# Shaping an antibody against bacterial cytidine deaminase

An asparagine on a helix near the N terminus of bacterial cytidine deaminase sits in the middle of this site, and all three heavy-chain loops of the starting antibody Fv converge on it. Every structure and outcome here is computed rather than measured, so real binding may differ.

Target sequence: MAQLDVNTLIGAAIAARNLAYAPYSRFQVGAAVLSSSGRIFSGGNIENASYPLAMCAERVAIYSAYAAGECELQALAVVTPTSDVASPCGACRQVILELAPHARIILLNLTGAIRYTSPNELLPYGFGPAQLNDQ

Starting design: VH: QVQLVQSGAEVKKPGSSVKVSCKASGGNFRLSNIHWVRQAPGQGLEWMGEIDLILGETDYNQRFKGRVTITADESTSTAYMELSSLRSEDTAVYYCARTALENIPHYFDIWGQGTLVTVSS VL: DIVMTQTPLSLSVTPGQPASISCRSSQSLVDSNGNTFLHWYLQKPGQSPQLLIYEASKRFSGVPDRFSGSGSGTDFTLKISRVEAEDVGVYYCMQSLEYPFTFGQGTKLEIK

Modelled complex:
């Protein structure tokens, strides 16, 4: 993945924090995915007064790519306003494992701290399509 | 707001090296990329390379064939460009310029004041 | 490398008259996301370059509205609706789609 593509993806994730609907926590997260065609899909977290209905930024970005028919995801960047680099929640790790299984995961904060990881590192021994298709 | 201040003019002999500094003030240094652009007298602008602080990576224009080294010191918010094996053709004004990562596409919104490097025997 | 070609290379304009500068790239500067990687800079005499237009058509903060940019793909235009004395300098287009970033040759604007 070219350096300019990574810069663009990170930039899109930073900018996507401004798309967040987070009136209850005021915790704005941005995310962006890069598909194999070079397209970028981004989103901020979307809260709901019924908290279980909230949608993480990572899932907004991934689902936006899938809704556009772009299902081969090469990278996901996530930006949190935390002092340390935050990791995705458990539900997002499951979505990442199934829908972006080969993506490079880039986690960063607003001070420039960065961590690279993978879907398998985020959710070892995860449940996936192979477990459903065991015949 | 964000400013880039460069080191002063230098006179160098052929075969030597020069190291130009570019100190950033304001903004977040790590969320910026620092680029170097030169301009020979009466000539146009030529991109030399960049340093990406968050990725810790550099990219160079192959025209310089390994004579350029770009580094940064985050504790002082300063980028450096070193050009080795100087020739008279390297006489130019050297500019640093920055891109903010959140600004897509990548354009130079802030430029340093320029540093004249004169290479003469 | 992406080649950037500016025309004209020199332009002499009566104050108050319009000016137009063309920039052409050797390949499309629009990516699959619809972003345009073409920017315009002005270098006034004795000064550093300064950003005028980014993404082909967007005026940077503080740039007068007599400056406008247009174009897509490989053909781009910078227009000045009414040239003023302070507009004297050299205008450069630049692509940032891929390394190395490249500039046009420059267009020198002078007042008649």
């Amino acid at each position: 993945m070219a350096q300019l593509d990574v810069n663009t993806l990170i930039g899109a994730a930073i900018a996507a924090r401004n798309l967040a609907y987070a009136p209850y926590s005021r915790f704005q997260v941005g995310a962006a995915v890069l598909s194999s065609s070079g397209r970028i899909f981004s989103g901020g977290n979307i809260e709901n007064a019924s908290y279980p209905l909230a949608m993480c930024a990572e899932r907004v970005a991934i689902y936006s790519a899938y809704a556009a028919g772009e299902c081969e995801l090469q990278a996901l960047a996530v930006v949190t306003p935390t002092s340390d680099v935050a990791s995705p929640c458990g539900a997002c790790r499951q979505v990442i494992l199934e829908l972006a299984p080969h993506a490079r995961i880039i986690l960063l904060n607003l001070t420039g701290a960065i961590r690279y990881t993978s879907p398998n590192e985020l959710l070892p021994y995860g449940f996936g399509p192979a477990q459903l298709n065991d015949q | 707001q964000v400013q880039l201040v460069q080191s002063g003019a230098e006179v160098k002999k052929p075969g030597s090296s020069v190291k130009v500094s570019c100190k950033a003030s304001g903004g977040n240094f790590r969320l910026s990329n620092i680029h170097w652009v030169r301009q020979a007298p009466g000539q146009g602008l030529e991109w030399m390379g960049e340093i990406d602080l968050i990725l810790g990576e550099t990219d160079y224009n192959q025209r310089f064939k390994g004579r350029v080294t770009i580094t940064a010191d985050e504790s002082t918010s300063t980028a450096y460009m070193e050009l080795s094996s100087l020739r008279s053709e390297d006489t130019a004004v050297y500019y640093c310029a920055r891109t903010a990562l959140e600004n897509i596409p990548h354009y130079f919104d802030i430029w340093g004041q320029g540093t004249l490097v004169t290479v003469s025997s | 490398d992406i080649v950037m070609t500016q025309t004209p290379l020199s332009l002499s304009v009566t104050p108050g008259q319009p000016a137009s500068i063309s920039c052409r790239s050797s390949q499309s500067l629009v990516d699959s996301n619809g972003n345009t990687f073409l920017h315009w800079y002005l270098q006034k005499p004795g000064q550093s370059p300064q950003l005028l237009i980014y993404e082909a058509s967007k005026r940077f903060s503080g740039v007068p509205d007599r400056f406008s940019g247009s174009g897509s793909g490989t053909d781009f235009t910078l227009k000045i609706s009414r040239v003023e004395a302070e507009d004297v300098g050299v205008y450069y287009c630049m692509q940032s789609l891929e390394y190395p970033f490249t500039f046009g040759q420059g267009t020198k604007l002078e007042i008649k």

Binder residues are marked HC (heavy chain) or LC (light chain) and numbered sequentially along each chain; unmarked residues are the target's. The asparagine is N7, and its helix also presents Q3, L4 and T8. On one flank, the first LC loop meets G38 to I40. On the other, the first and second HC loops cover the turn around G112. Each step starts from the best design so far, the working design.

## Step 1: HC R to L at position 30 and I to T at 54; LC N to L at 33

Put simply, these replacements are predicted to make the binder stick far less tightly, and they are dropped. Beforehand, HC R30 hydrogen-bonds to the backbone of G112, HC I54 rests against L108, G112 and I114, and LC N33 bonds to the backbone of G38 and I40. Leucine side chains cannot make such bonds, and threonine offers less nonpolar surface, so both flanks plausibly suffer. The variant cannot be placed reliably, and no single replacement can be blamed.

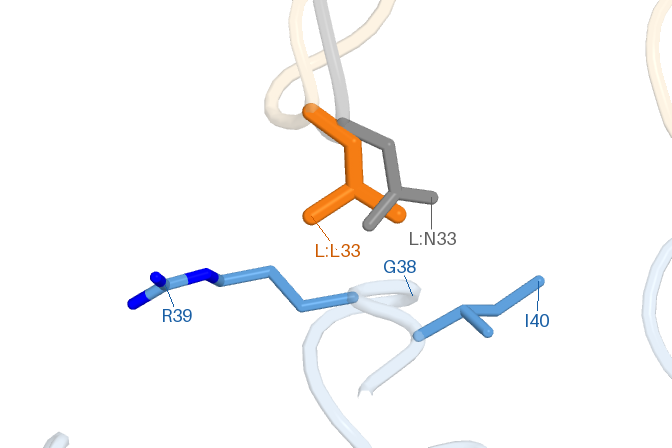
LC N to L at position 33 beside G38, R39 and I40, with the variant laid onto the earlier pose, the old side chain gray, the new one orange and the target blue. Each close-up shows one of several predicted models, with close polar atoms joined by dashes; a bond that most other predictions lack is treated as absent in the text.

## Step 2: HC I to L at position 54 and E to Y at 57; LC S to V at 96

This mutant is expected to bind about as the working design does, and is not kept. HC L54 stays on G112 and I114 while trading L108 for I10. HC Y57 leans on Q3, which the glutamate only grazes, and LC V96 gives up a faint touch on L4. Elsewhere, packing along the helix shifts and hydrogen bonds to Q3 and N7 disappear, so gains and losses may cancel.

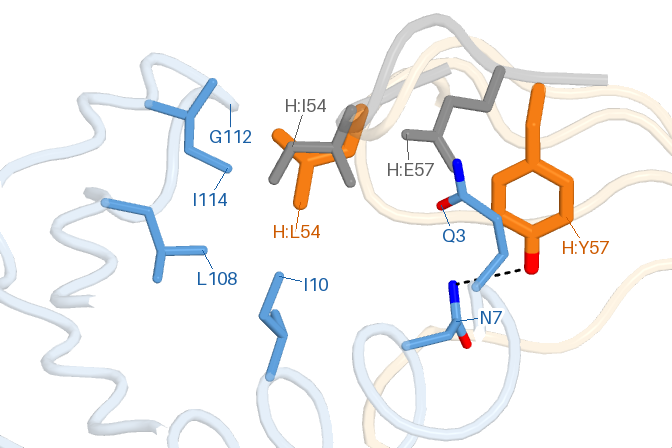
HC I to L at position 54 and E to Y at 57, with Q3, N7, I10, L108, G112 and I114.

## Step 3: HC L to N at position 101; LC L to Y at 97

Scoring this pair suggests much poorer predicted binding, so it is dropped. In the working design, HC L101 in the third heavy loop lies against N7, and LC L97 just brushes L4. Asparagine may remove useful nonpolar cover, or tyrosine may crowd the helix, but without a dependable pose both are guesses.

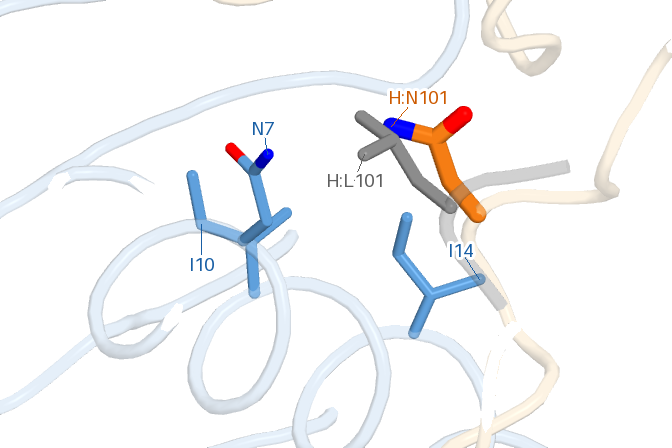
HC L to N at position 101, with N7, I10 and I14.

## Step 4: LC S to P at position 32

This variant's computed affinity is higher, and it becomes the working design. Serine hydrogen-bonds to the backbone of G38, whereas proline sits against that residue. Glycine leaves its backbone open to close approach, which may suit a small nonpolar side chain. Farther off, HC H106 gains contact with L4 and HC N33 loses its bond to N7.

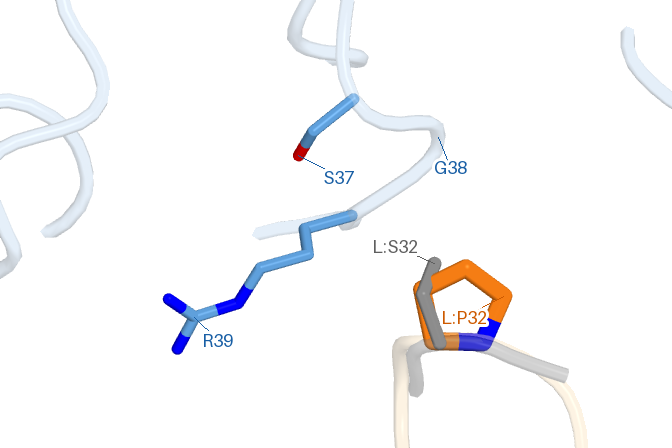
LC S to P at position 32, with S37, G38 and R39.

## Step 5: HC D to S at position 52 and H to Y at 106; LC P to S at 32

In short, the modelled binder sticks about as before, and the working design stands. HC S52 keeps the aspartate's bond to N7. HC Y106 keeps the histidine's contacts, adding packing on T8 and bonds to the backbone of L4 and T8. LC S32 recovers its bond to G38, and HC N33 its bond to N7, while HC E50 releases Q3. The HC replacements may be offsetting the loss of the proline.

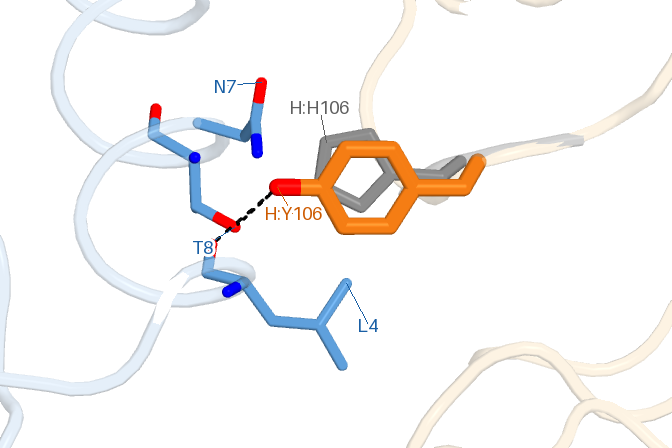
HC H to Y at position 106, with L4, N7 and T8.

## Step 6: LC Y to R at position 99

The arginine mutant is expected to bind less avidly, so tyrosine stays. Its ring, in the third light loop, covers Q3 and L4, whereas arginine merely skims D5. HC H106 also loses its L4 contact and T8 bond, and HC E50 its Q3 bond, though HC N33 regains N7. A flexible, charged side chain seems a poor substitute for a broad ring against leucine.

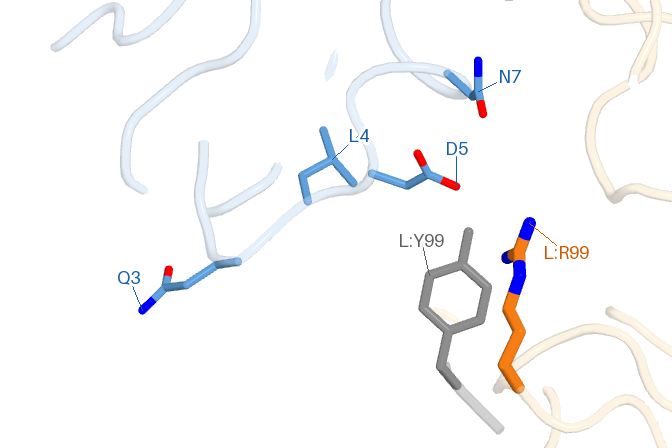
LC Y to R at position 99, with Q3, L4, D5 and N7.

## Step 7: HC D to S at position 52; LC N to R at 35

Scoring these replacements points to better predicted binding, and both are carried forward. Serine preserves the hydrogen bond to N7 without a charge, which may make it cheaper to bury. LC position 35 makes no lasting contact as either residue. HC H106 settles onto T8, while bonds from HC E50 to Q3 and LC N33 to G38 lapse. The contacts do not clearly explain the gain or assign it to either replacement.

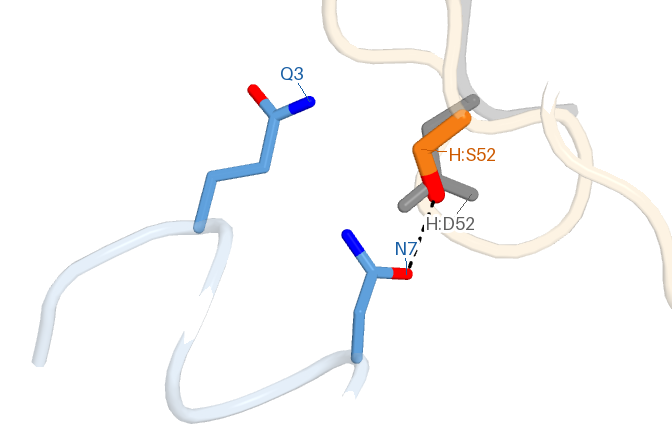
HC D to S at position 52, with Q3 and N7.

## Step 8: HC N to I at position 33, I to V at 54 and P to G at 105

The modelled affinity is higher than the working design's, and all three are kept. HC I33 presses against N7, which the asparagine hardly reaches by now. HC V54 holds G112 and I114 as isoleucine does, and position 105 has no steady contact either way, though glycine could relax the loop. HC E50 bonds to Q3 in place of LC Y99, and HC H106 shifts its packing from T8 to N7. A snugger surround for N7 is a reasonable inference, but the credit belongs to the set.

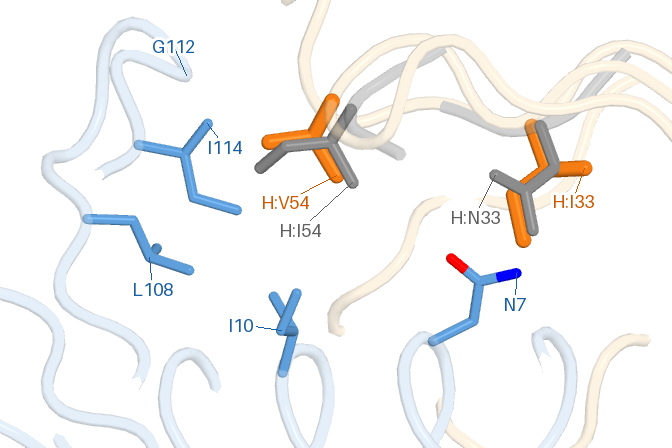
HC I to V at position 54 and N to I at 33, with N7, I10, L108, G112 and I114.

## Step 9: HC I to V at position 104; LC P to A at 32

Put simply, this pair leaves the predicted grip about the same, and is not adopted. HC V104 loses T8 but still lies on G11 and A12, where the small residues leave a shallow patch on the helix. LC A32 keeps the G38 contact and adds R39. Trimming appears tolerated in this combination.

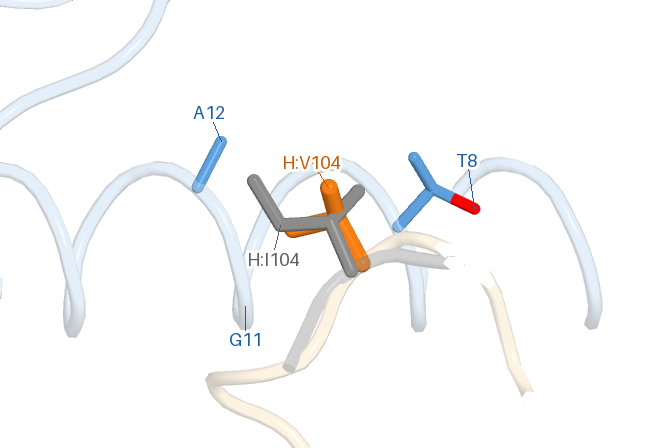
HC I to V at position 104, with T8, G11 and A12.

## Step 10: HC R to S at position 30 and L to Y at 31; LC S to I at 96

This mutant is predicted to bind less avidly, and is set aside. HC S30 loses the arginine's backbone bond and packing at G112. HC Y31 keeps the leucine's contacts with I14, L110 and G112 and adds a bond to the N109 backbone, yet HC V54 comes away from G112 and I114, and HC I104 from G11. LC position 96 only grazes L4 either way. The lost arginine, or a bulky ring displacing its neighbours, could account for the decline.

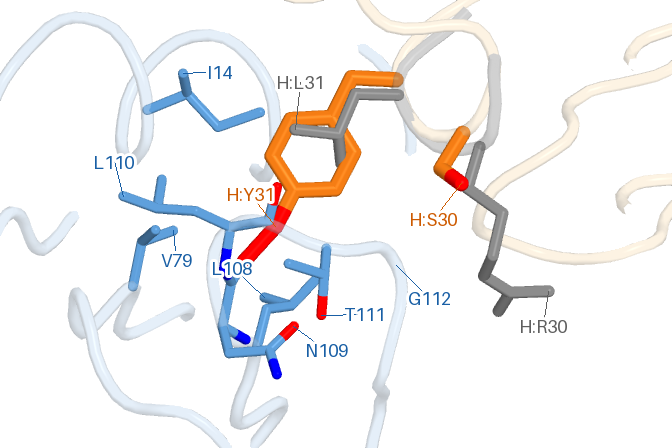
HC L to Y at position 31 and R to S at 30, with I14, V79 and L108 through G112.

## Step 11: LC P to A at position 32

Scoring alanine alone suggests essentially unchanged predicted binding, so proline remains. Both rest against G38. This argues that proline's earlier benefit comes from a compact nonpolar contact more than from the rigidity of its ring.

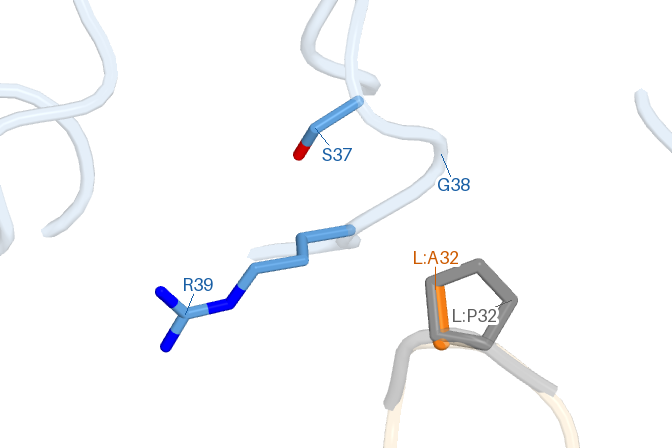
LC P to A at position 32, with S37, G38 and R39.

## Step 12: HC E to S at position 57

The serine variant's computed affinity is about the same, and it is not kept. Glutamate scarcely meets Q3, whereas serine hydrogen-bonds to it, as does the backbone of HC T58. These bonds may simply replace ones that Q3 would make with water.

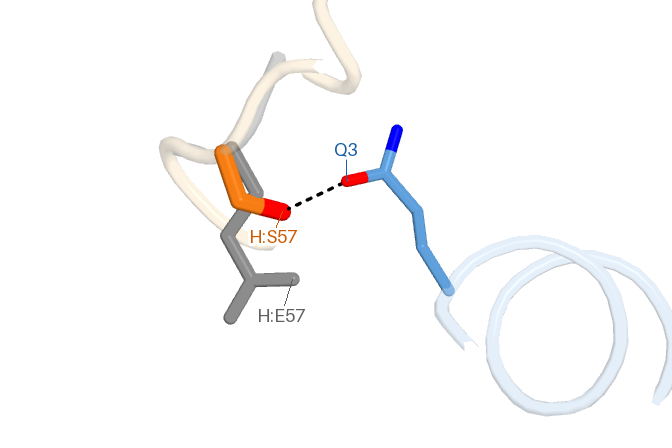
HC E to S at position 57, with Q3.

## Step 13: LC Y to Q at position 99

In plain terms, glutamine is predicted to make the binder stick less tightly, and it is dropped. The tyrosine's contact with L4 goes with nothing steady in its place, while HC E50 loses Q3 and HC H106 loses N7. Since neutral glutamine and charged arginine both fall short, the missing ring is the likely common cause.

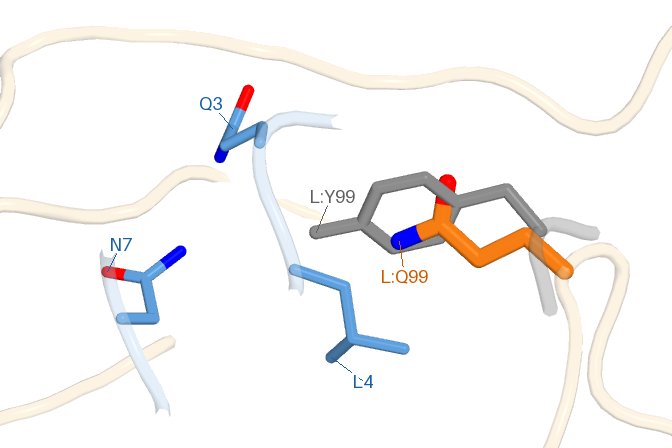
LC Y to Q at position 99, with Q3, L4 and N7.

## Step 14: HC L to I at position 101

The isoleucine mutant is expected to bind much as the working design does, so leucine stays. HC I101 still lies against N7 and also reaches I10, while HC E50 gains a bond to N7. Either aliphatic shape seems to serve, and the extra contacts bring no evident benefit.

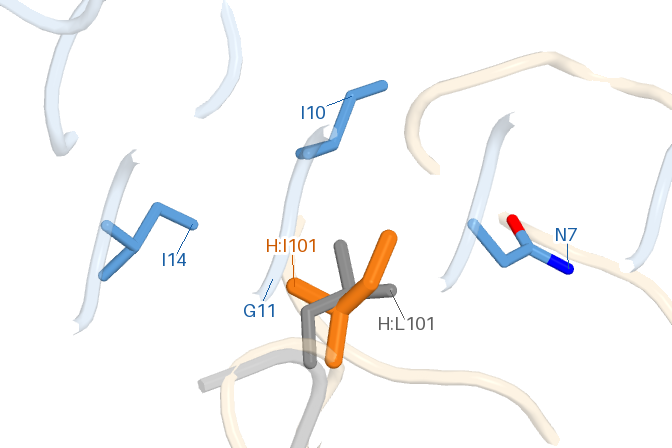
HC L to I at position 101, with N7, I10, G11 and I14.

## The resulting design

The best design comes from step 8, with a confidently modelled interface and far better predicted binding than the start. It carries HC I33, S52, V54 and G105 with LC P32 and R35.

Final design: VH: QVQLVQSGAEVKKPGSSVKVSCKASGGNFRLSIIHWVRQAPGQGLEWMGEISLVLGETDYNQRFKGRVTITADESTSTAYMELSSLRSEDTAVYYCARTALENIGHYFDIWGQGTLVTVSS VL: DIVMTQTPLSLSVTPGQPASISCRSSQSLVDPNGRTFLHWYLQKPGQSPQLLIYEASKRFSGVPDRFSGSGSGTDFTLKISRVEAEDVGVYYCMQSLEYPFTFGQGTKLEIK

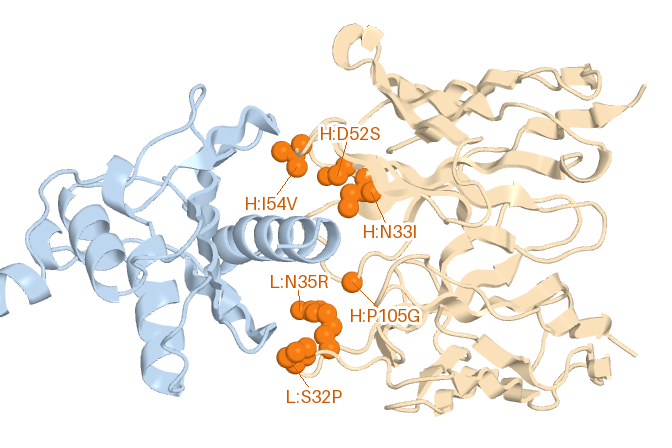
The whole final complex, with the target pale blue, the binder pale orange and side chains that differ from the start as orange spheres.

## What this target wants

The predictions favor surrounding N7 with aliphatic side chains at HC 33 and 101 and a small hydrogen-bonding partner at HC 52, although the gains involving 33 and 52 come only in combinations. Along the helix, they favor tyrosine at LC 99 beside LC F101 over L4, isoleucine or valine at HC 104 over G11 and A12, and a ring at HC 106 that can bond to T8.

On the flanks, they favor proline or alanine at LC 32 against G38 and a modest aliphatic residue at HC 54 against G112 and I114. The best design also retains the bonds from HC N28, HC R30 and LC N33 to the target's backbone.

The clearest thing to avoid is a flexible polar residue at LC 99. Combinations that remove the backbone-bonding side chains at HC 30 or LC 33, or make HC 54 or 101 polar, also fare poorly. Extra hydrogen bonds to Q3 bring no predicted advantage by themselves.